Reviewing a minibinder against a LuxR-family transcriptional regulator

The target is a LuxR family transcriptional regulator from Variovorax boronicumulans, and the binder is a 73-residue minibinder. Every structure and every outcome described here was computed, not measured, so all statements about binding are predictions.

Target sequence: MNEWTHDVLGRLNQASEPSEVLAQLSVASRHLGFEHCAYGLRTLVPFTRQKTLMFSTYDERWNRRYIDAGYLQVDPTVAHGVHSGTPVVWDNEVFRNAPQMWDEARSFGLRVGWAQSVFEPDARVGMLTLARSGEPLTAAEMLAKDLLLQWLVHTAHRAFCRLLGGSPLEGIEPLSERQVEVLRWTGDGKTSDAIASILGISKPTVEFHLQNAMARLGVPTKSSAAAFASRLGLLN

Starting binder sequence: MKFIVNKPSEEEQKQADKVDKALLRIADAVGEYYEAMGKNDEFAEELLKEITKIIPKHKKAVAKKFGVEYEED

This is the structural model for those sequences.
């Protein structure tokens, strides 16, 4: 571990505002050979409490353009990062479906980049992005820096989560016993007919409890409801 | 430092949550009515079926009103 990592970690632990976390993230990013960094935190479930917060050292004109053009919706690094924790290195293939965004980002000096997400059990997803204008990221550089990049992703994510708060669990009302029973069997892959037979109730009653449970969790599909409830310990 | 505040706003999220909880209270009342009338009551069963159909329509309407993504099976 380098001396700069110990200093950054200490300052991150003492940070009282997100701006202080970003400042230390910027210091660490520069030690790793990147001119810019960004961090985003997304909470998409339940849908009534969706939240996306972004922090960056990018040129303000780029941040404004990103917002105005709706690039969050088409950014391939975000699309990848919401369901995978594997890193993305920017290239033409990654941005093949967003060529205008790619051209514009590069015109602002965001030509070489790396992004990786961290997932919370409560459905929050944090993503760190590092960027520079200069040398391409080779496989050798990625291998040499992998340990420090992993450390930075998780350390920054932890610091931002501490300061930003807002666990989705705080707003979820308890599920009823019937809702829990129906979700458990749904998670096991049982149909509504099978669940009705298992529980000794009608199929319409199963469907009612399932829809009611999905609505309480704020999730739109049966599989997501069962998975989400299970990860959060709501199904005991 | 720059950040993007997600849409819907914090106030819109609060209003969406209020509306959503209101419908959930209606669904709970229908469930209670069904249990009280007994499983062989045709009207109670029909009411249960109708509220069950309304719930996903409501969620979709709220999502559209507040500009959030909500996809069904």

The starting design was modelled as two helices with a loop at each end. Its leading loop lay along the target strand holding Thr52, Met54 and Phe55, with the binder's Ile4 also reaching the target's Ile67. On the first helix, the binder's Asp17 paired with the target's Arg49, Asp28 paired with Arg216 and hydrogen-bonded to Asn212, and Leu24 rested on Ala215 and Arg216. On the second helix, the binder's Leu48, Ile51 and Thr52 covered the target's Phe208, while Lys59 and Val62 met Phe47. The closing loop added Val68 and Tyr70, also against the target's Phe47. This was the first working design.

The first candidate carried D28E/P56N/K59G, and the calculation predicted a large loss of affinity, so the working design stayed. Asp28, on the first helix, had held the target's Arg216 and Asn212. On the second helix, Pro56 sat at the edge of Gln211, and Lys59 lay on Phe47 and Ala215, its side chain hydrogen-bonding to the backbone of Ala215. The candidate had no reliable modelled placement, so its new contacts cannot be read. Glycine's lack of a side chain at 59 may have contributed, but the edits were not separated.

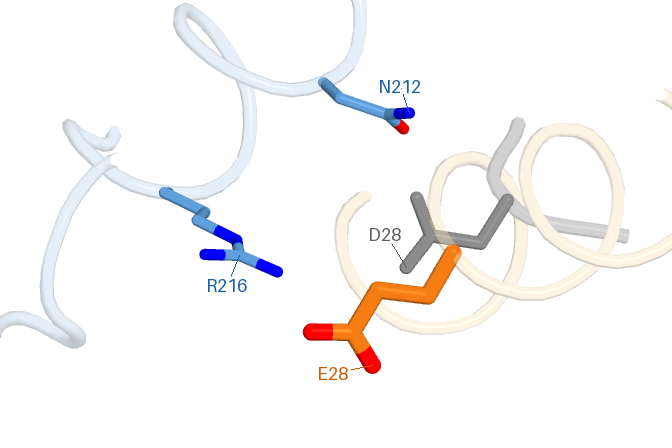
Close-up of D28E, with the old side chain in gray, the new one in orange and the target's Asn212 and Arg216 in blue. Here and below, any dashes link polar atoms that lie close in one sampled model; the description keeps to bonds found in a majority of the models.

M1I/D17N/L24F came next and was strongly disfavored by the calculation; the working design was kept. Met1 had touched the target's Ser19, Leu22 and Phe55, Asp17 had paired with Arg49, and Leu24 had packed against Ala215 and Arg216. Again the binding pose was too uncertain to show what replaced these contacts. Asparagine is uncharged and cannot keep a salt bridge, which is one plausible cause among the three edits.

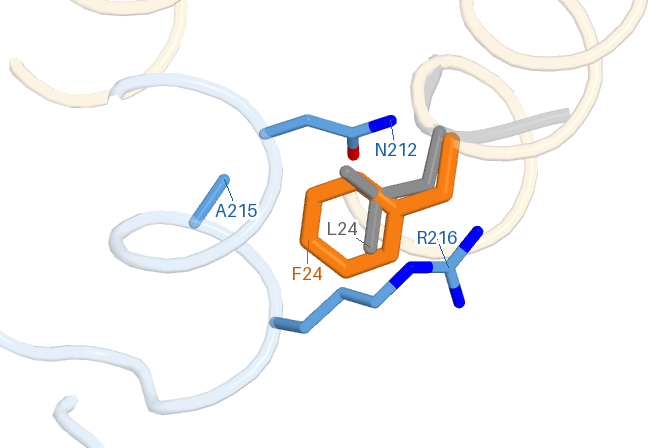
Close-up of L24F, the variant laid onto the earlier design's pose, with the target's Asn212, Ala215 and Arg216.

The candidate with D20L/K59M/V68L brought a large predicted gain in affinity and became the working design. Leu20, on the first helix, still met the target's Thr48, as Asp20 had. Met59 kept Phe47 and Ala215 but gave up the lysine's hydrogen bond to the backbone of Ala215. In the closing loop, Leu68 held Phe47 and added Gln50. The likely reason is that uncharged, greasy side chains suit the surface around the target's Phe47 and Ala215 better, though the gain belongs to the three edits together.

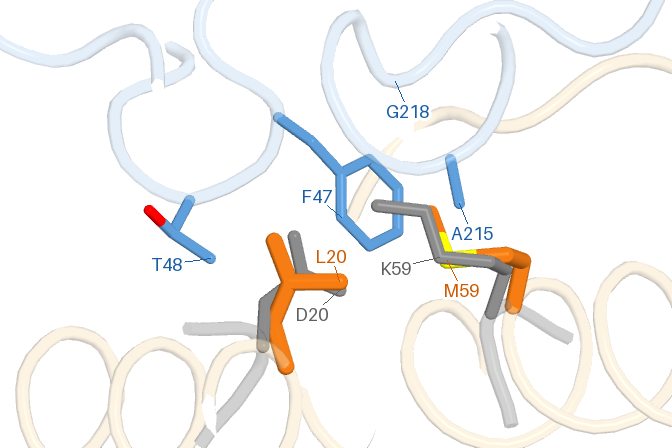
Close-up of K59M and D20L, with the target's Phe47, Thr48, Ala215 and Gly218.

K2P/V5L/L24V was then built on that design. It was favored by the calculation, a plain predicted gain, and all three edits were carried forward. In the leading loop, Val5 had only grazed the target's Thr52; Leu5 packed on Thr52, Met54, Ile67 and Leu72 and formed a backbone-to-backbone hydrogen bond with Thr52. Pro2 rested on Phe55, which Lys2 had barely reached, and Val24 covered Ala215 as well as Arg216. The salt bridge from the binder's Asp17 to Arg49 disappeared. Leucine's extra bulk among nonpolar target residues is a reasonable explanation, but no edit was tested alone.

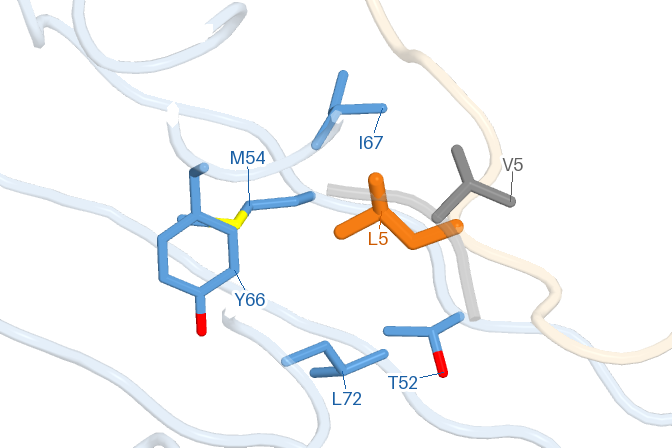
Close-up of V5L, the old binder laid onto the new pose, with the target's Thr52, Met54, Tyr66, Ile67 and Leu72.

With K7Q/Q13M/L68M, predicted affinity decreased, and the working design was unchanged. Gln13, on the first helix, had packed on the target's Thr48 and Arg49, its side chain hydrogen-bonding to the backbones of Arg49 and Gln50. Met13 only grazed Thr48 and Gln50. Gln7 lost most of Lys7's contact with Gln73, while Met68 kept Phe47 but exchanged Gln50 for Pro220. Methionine cannot replace glutamine's hydrogen bonds, which probably contributed to the loss.

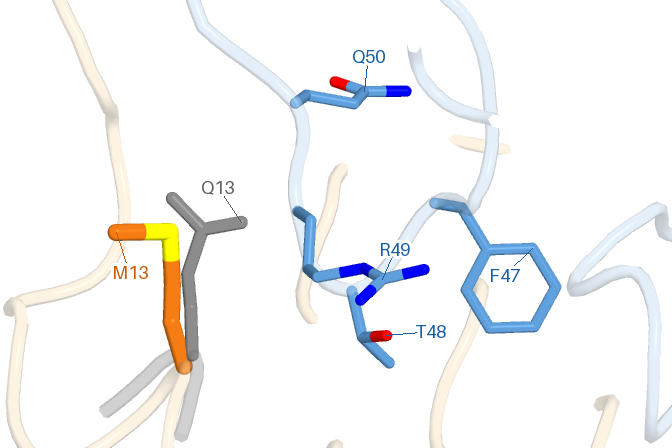
Close-up of Q13M, with the target's Phe47, Thr48, Arg49 and Gln50.

The candidate carrying Q13T/L48R/D73S was expected to reduce affinity greatly and was set aside. Thr13 was left with a marginal contact to the target's Thr48, and Ser73 lost Asp73's contact with Thr221. On the second helix, Leu48 had packed on Phe208; Arg48 kept that residue, added Pro204 and Thr205, and hydrogen-bonded to the backbone of Pro204. More contacts at 48 therefore did not mean a better prediction. A charged side chain placed against a nonpolar patch is a possible cause, alongside the changes at 13 and 73.

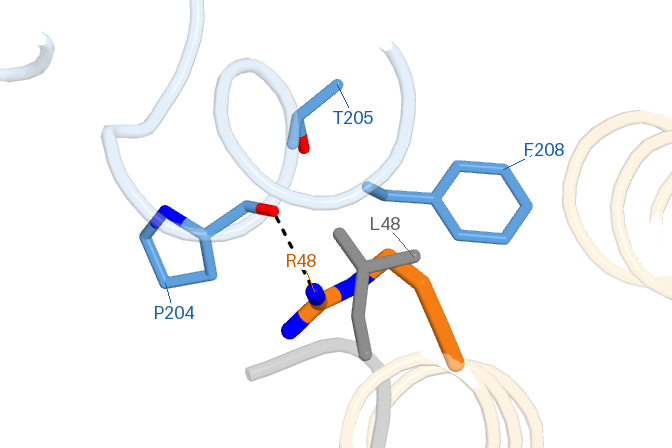
Close-up of L48R, with the target's Pro204, Thr205 and Phe208.

L48G/V62I/Y70L gave a large predicted loss, leaving the working design in place. Gly48 scarcely reached the target's Phe208. Ile62 still packed on Phe47, and Leu70, in the closing loop, still met Phe47 and Pro220, as Tyr70 had. The clearest local change was at 48, where glycine has no side chain to cover Phe208, although the binder's Gln13 also lost its bond to the backbone of Arg49.

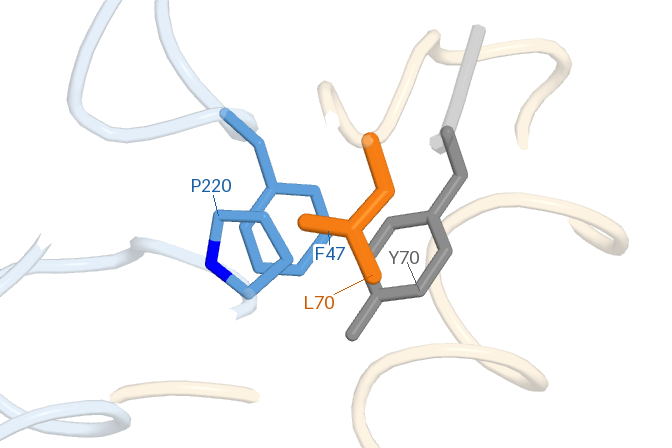
Close-up of Y70L, the old binder laid onto the new pose, with the target's Phe47 and Pro220.

The edits K7L/Y34L/L48I were also heavily disfavored by the calculation, and none was kept. Tyr34, near the end of the first helix, had hydrogen-bonded to the target's Thr205; Leu34 only brushed it. Leu7 lost Gln73, whereas Ile48 held Phe208 and added Pro204. Leucine has no polar group to replace tyrosine's hydroxyl, a likely part of the loss that cannot be separated from the other two edits.

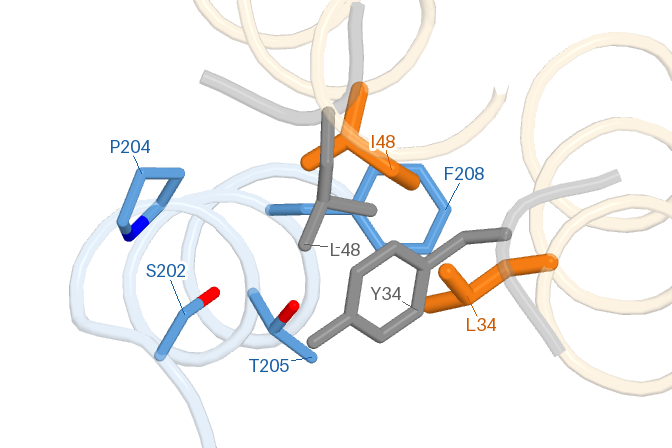
Close-up of L48I and Y34L, with the target's Ser202, Pro204, Thr205 and Phe208.

V24L/R25K/L68V put back the starting residues at 24 and 68. The predicted loss was large, and the working design remained. Leu24 met the target's Ala215 and Arg216 just as Val24 had, and residue 25 had no steady contact before or after. Val68 only skimmed Phe47 and Pro220 and lost Gln50. Valine's shorter side chain may explain the weaker contact at 68, but the contacts do not fully account for so large a drop.

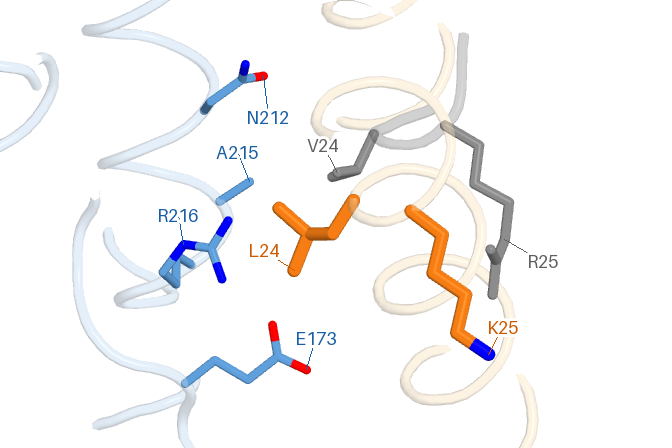
Close-up of V24L and R25K, with the target's Glu173, Asn212, Ala215 and Arg216.

For F3Y/L68F/Y70F, predicted affinity was essentially unchanged, so the edits were not carried forward. In the leading loop, Tyr3 kept Phe3's packing on the target's Met54, Asn63 and Ile67 and added a hydrogen bond to Glu60. Phe68 retained Phe47 and Gln50 and gained Thr48, while Phe70 still covered Phe47 and Pro220. The binder's Gln13 lost its bond to the backbone of Arg49. All three replacements stayed large and aromatic or became so, which probably preserved the packing.

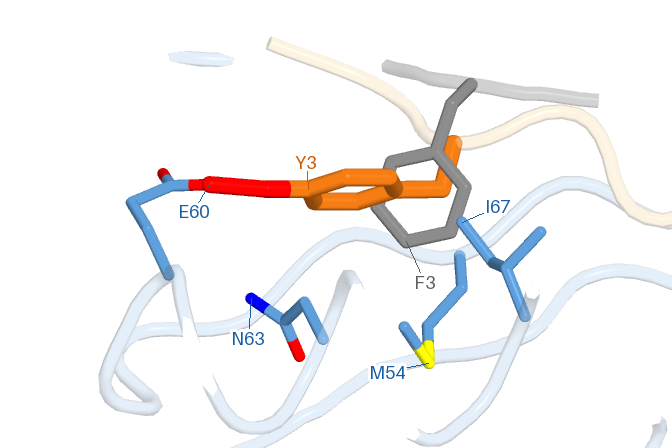
Close-up of F3Y, with the target's Met54, Glu60, Asn63 and Ile67.

F3A/V24I/M59R was predicted to bind far less well, and the working design stood. Ala3 kept only a backbone-to-backbone hydrogen bond with the target's Met54, losing the packing on Met54, Asn63 and Ile67. Ile24 matched Val24's contacts. Arg59 still lay on Phe47, Met214 and Ala215 and gained a hydrogen bond to Gln211. Removing the aromatic ring at 3 is the most visible local cost, though the arginine's charge may also have mattered.

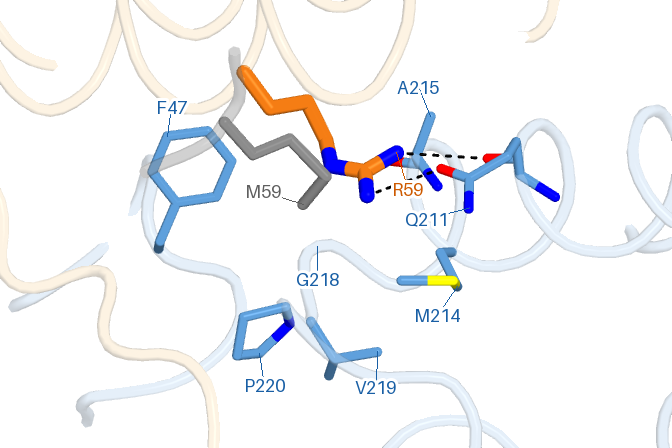
Close-up of M59R, with the target's Phe47, Gln211, Met214, Ala215, Gly218, Val219 and Pro220.

Under L20V/K39A/E45Q, the calculation showed a predicted loss, and the edits were dropped. Leu20 had packed on the target's Phe47, Thr48 and Ala215; Val20 reached only Phe47. Residue 39 had no steady contact in either design, and Glu45 had merely grazed Pro204. The smaller side chain at 20 is the likeliest contributor.

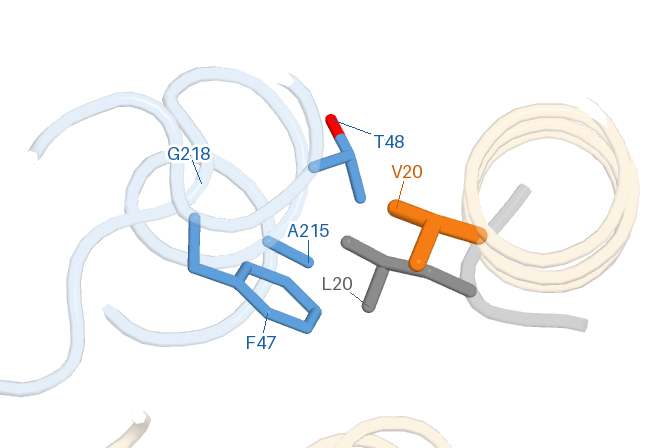
Close-up of L20V, with the target's Phe47, Thr48, Ala215 and Gly218.

L5A/L20I/E45D was likewise expected to reduce affinity, and nothing was carried over. Ala5 kept its backbone-to-backbone hydrogen bond with the target's Thr52 but lost the side-chain packing on Thr52, Met54, Ile67 and Leu72. Ile20 held Phe47 without Thr48 or Ala215, and Asp45 lost the slight touch on Pro204. Alanine is probably too small to fill the space leucine occupied, but the change at 20 came with it.

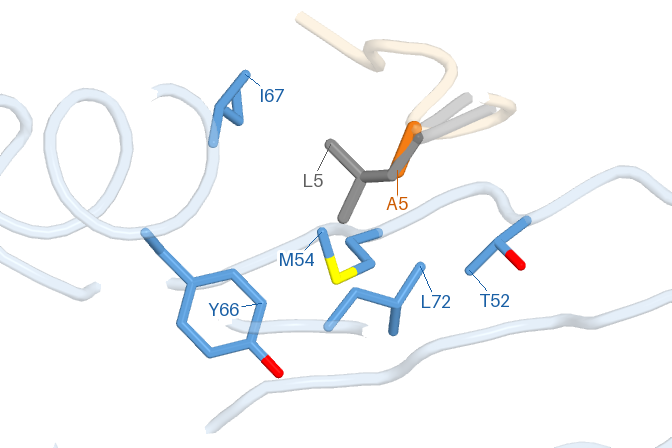
Close-up of L5A, with the target's Thr52, Met54, Tyr66, Ile67 and Leu72.

The candidate with K21H/T52H/E69S had a large predicted loss and was not adopted. Lys21's side chain had hydrogen-bonded to the backbone of the target's Gly171. The binder's Thr52 had packed on Glu207, Phe208 and Gln211. Glu69 had paired with Arg42, while its backbone hydrogen-bonded to Gln50. No dependable pose emerged, so the replacement contacts are unknown. Serine has no charge with which to hold Arg42, one possible cause among several.

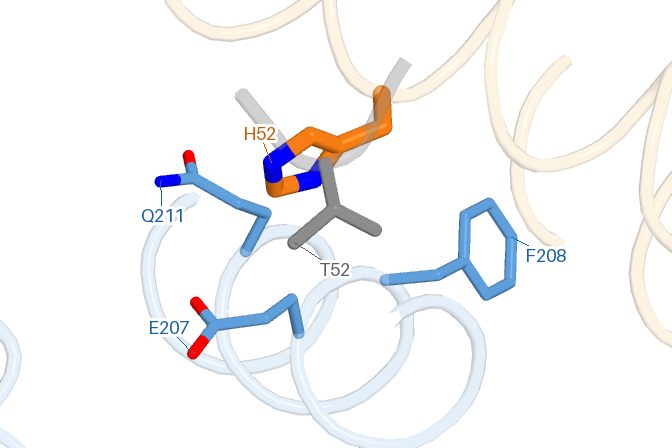
Close-up of T52H, with the target's Glu207, Phe208 and Gln211.

Predicted affinity decreased with K21E/R25M/E71K, and the working design was retained. Glu21 made no lasting contact, losing the bond to the backbone of the target's Gly171. In the closing loop, Glu71 had hydrogen-bonded to His83; Lys71 only skimmed Pro220 and Thr221. Residue 25 stayed clear of the target. The binder's Asp17 regained its salt bridge with Arg49, yet this did not offset the loss. Reversing the charge at 21 and 71 is a plausible cause.

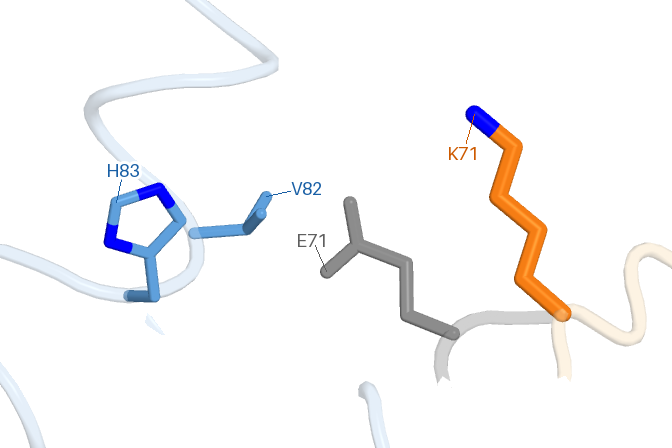
Close-up of E71K, with the target's Val82 and His83.

F3Y returned in F3Y/K39F/L68Q, which was strongly disfavored by the calculation and not kept. Tyr3 again preserved the packing on the target's Met54, Asn63 and Ile67, this time with a hydrogen bond to Asn63. Phe39 made only marginal contact with Thr205 and Phe208. Gln68 hydrogen-bonded to Gln50 but lost Phe47. Since F3Y had been tolerated in other company, the polar side chain at 68 is the more likely problem, though K39F was also new.

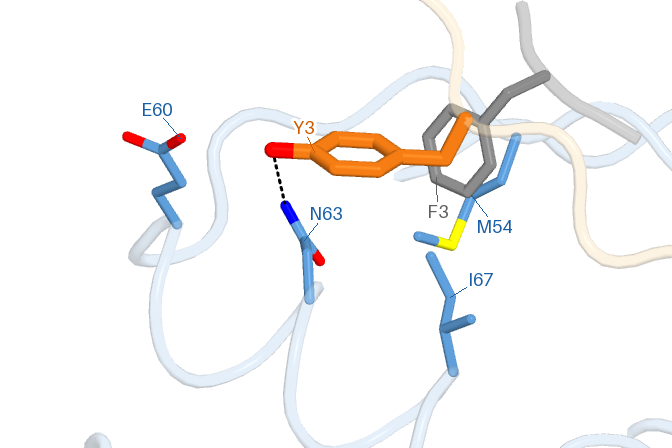
Close-up of F3Y, with the target's Met54, Glu60, Asn63 and Ile67.

L5Q/L20E/Y34F brought another large predicted loss, and the working design held. Leu5 had packed among the target's Thr52, Met54, Ile67 and Leu72, Leu20 had covered Phe47, Thr48 and Ala215, and Tyr34 had bonded to Thr205. The candidate's modelled position was too unsure to read new contacts. Polar or charged groups at two greasy positions probably hurt, and phenylalanine lacks tyrosine's hydroxyl.

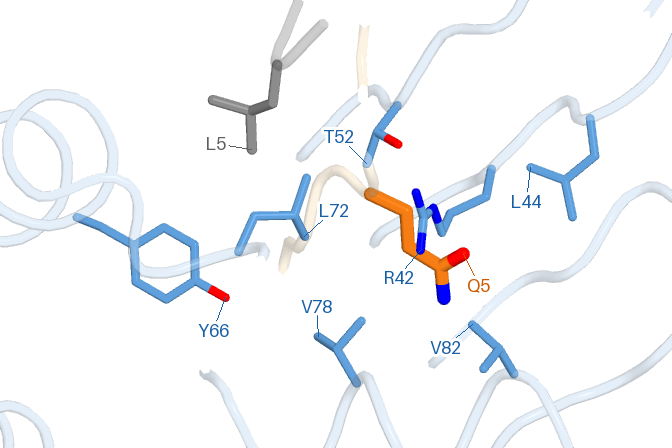
Close-up of L5Q, the variant laid onto the earlier design's pose, with the target's Arg42, Leu44, Thr52, Tyr66, Leu72, Val78 and Val82.

D17E/I51V/L68I was predicted to lower affinity, and its edits were left out. Glu17 formed a salt bridge with the target's Arg49, where Asp17 had hydrogen-bonded to Thr48. Val51, on the second helix, barely met Phe208, and Ile68 kept Phe47 but traded Gln50 for Pro220. The binder's Gln13 lost both of its backbone partners. Valine's smaller size may explain the weaker contact at 51; the new salt bridge was evidently not enough to compensate.

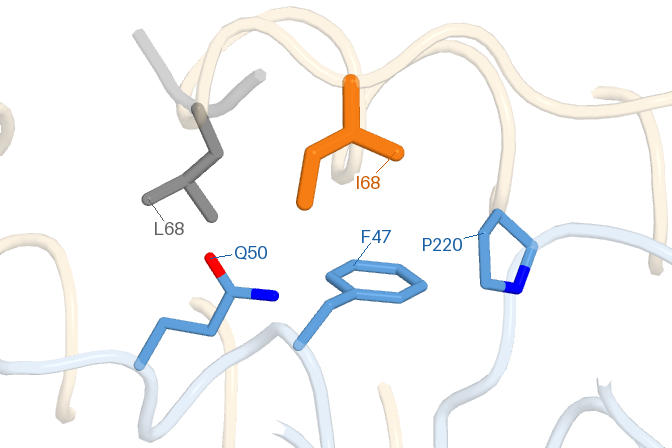
Close-up of L68I, the old binder laid onto the new pose, with the target's Phe47, Gln50 and Pro220.

The best design overall was therefore the one that combined D20L/K59M/V68L with K2P/V5L/L24V. Its predicted affinity was far higher than the starting design's, and its modelled interface was confident.

Final binder sequence: MPFILNKPSEEEQKQADKVLKALVRIADAVGEYYEAMGKNDEFAEELLKEITKIIPKHMKAVAKKFGLEYEED

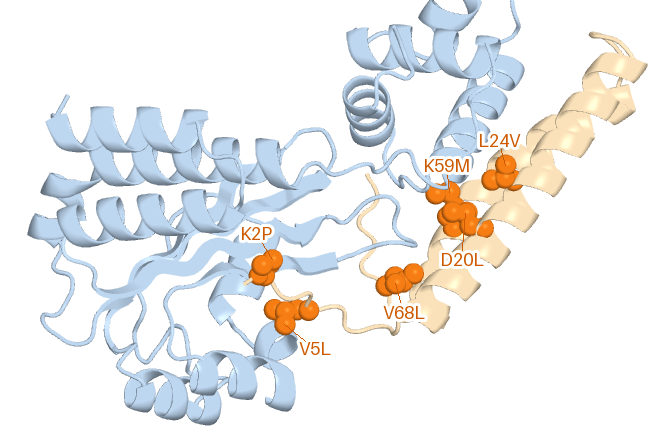
The whole final complex, with the target in pale blue, the binder in pale orange and the side chains that differ from the start as orange spheres.

What the predictions favor is a greasy core with a few well-placed polar contacts around it. Edits were always tested in groups, so these lessons are tendencies, not proven single effects. In the leading loop, keep leucine at 5 for the target's Met54, Ile67 and Leu72, and an aromatic residue at 3; alanine at either position came with a loss. Around the target's Phe47, leucine is favored at 20 and 68 and methionine at 59. Phenylalanine at 68 was tolerated in one combination, but valine, isoleucine, methionine and glutamine there all accompanied losses. Keep leucine at 48 and isoleucine at 51 against Phe208, and valine at 24 beside Ala215, although contacts alone do not explain the preference at 24.

Of the polar positions, Gln13 is worth keeping for the backbones of Arg49 and Gln50, Tyr34 for Thr205, Asp28 for Arg216 and Asn212, Lys21 for the backbone of Gly171, Glu69 for Arg42 and Glu71 for His83. Avoid charge at 20, and be wary of it at 48 and 59, even where the model shows extra contacts. Avoid trimming the side chains that cover Phe47 and Phe208, and do not count on a new salt bridge to Arg49 to make up for packing lost elsewhere.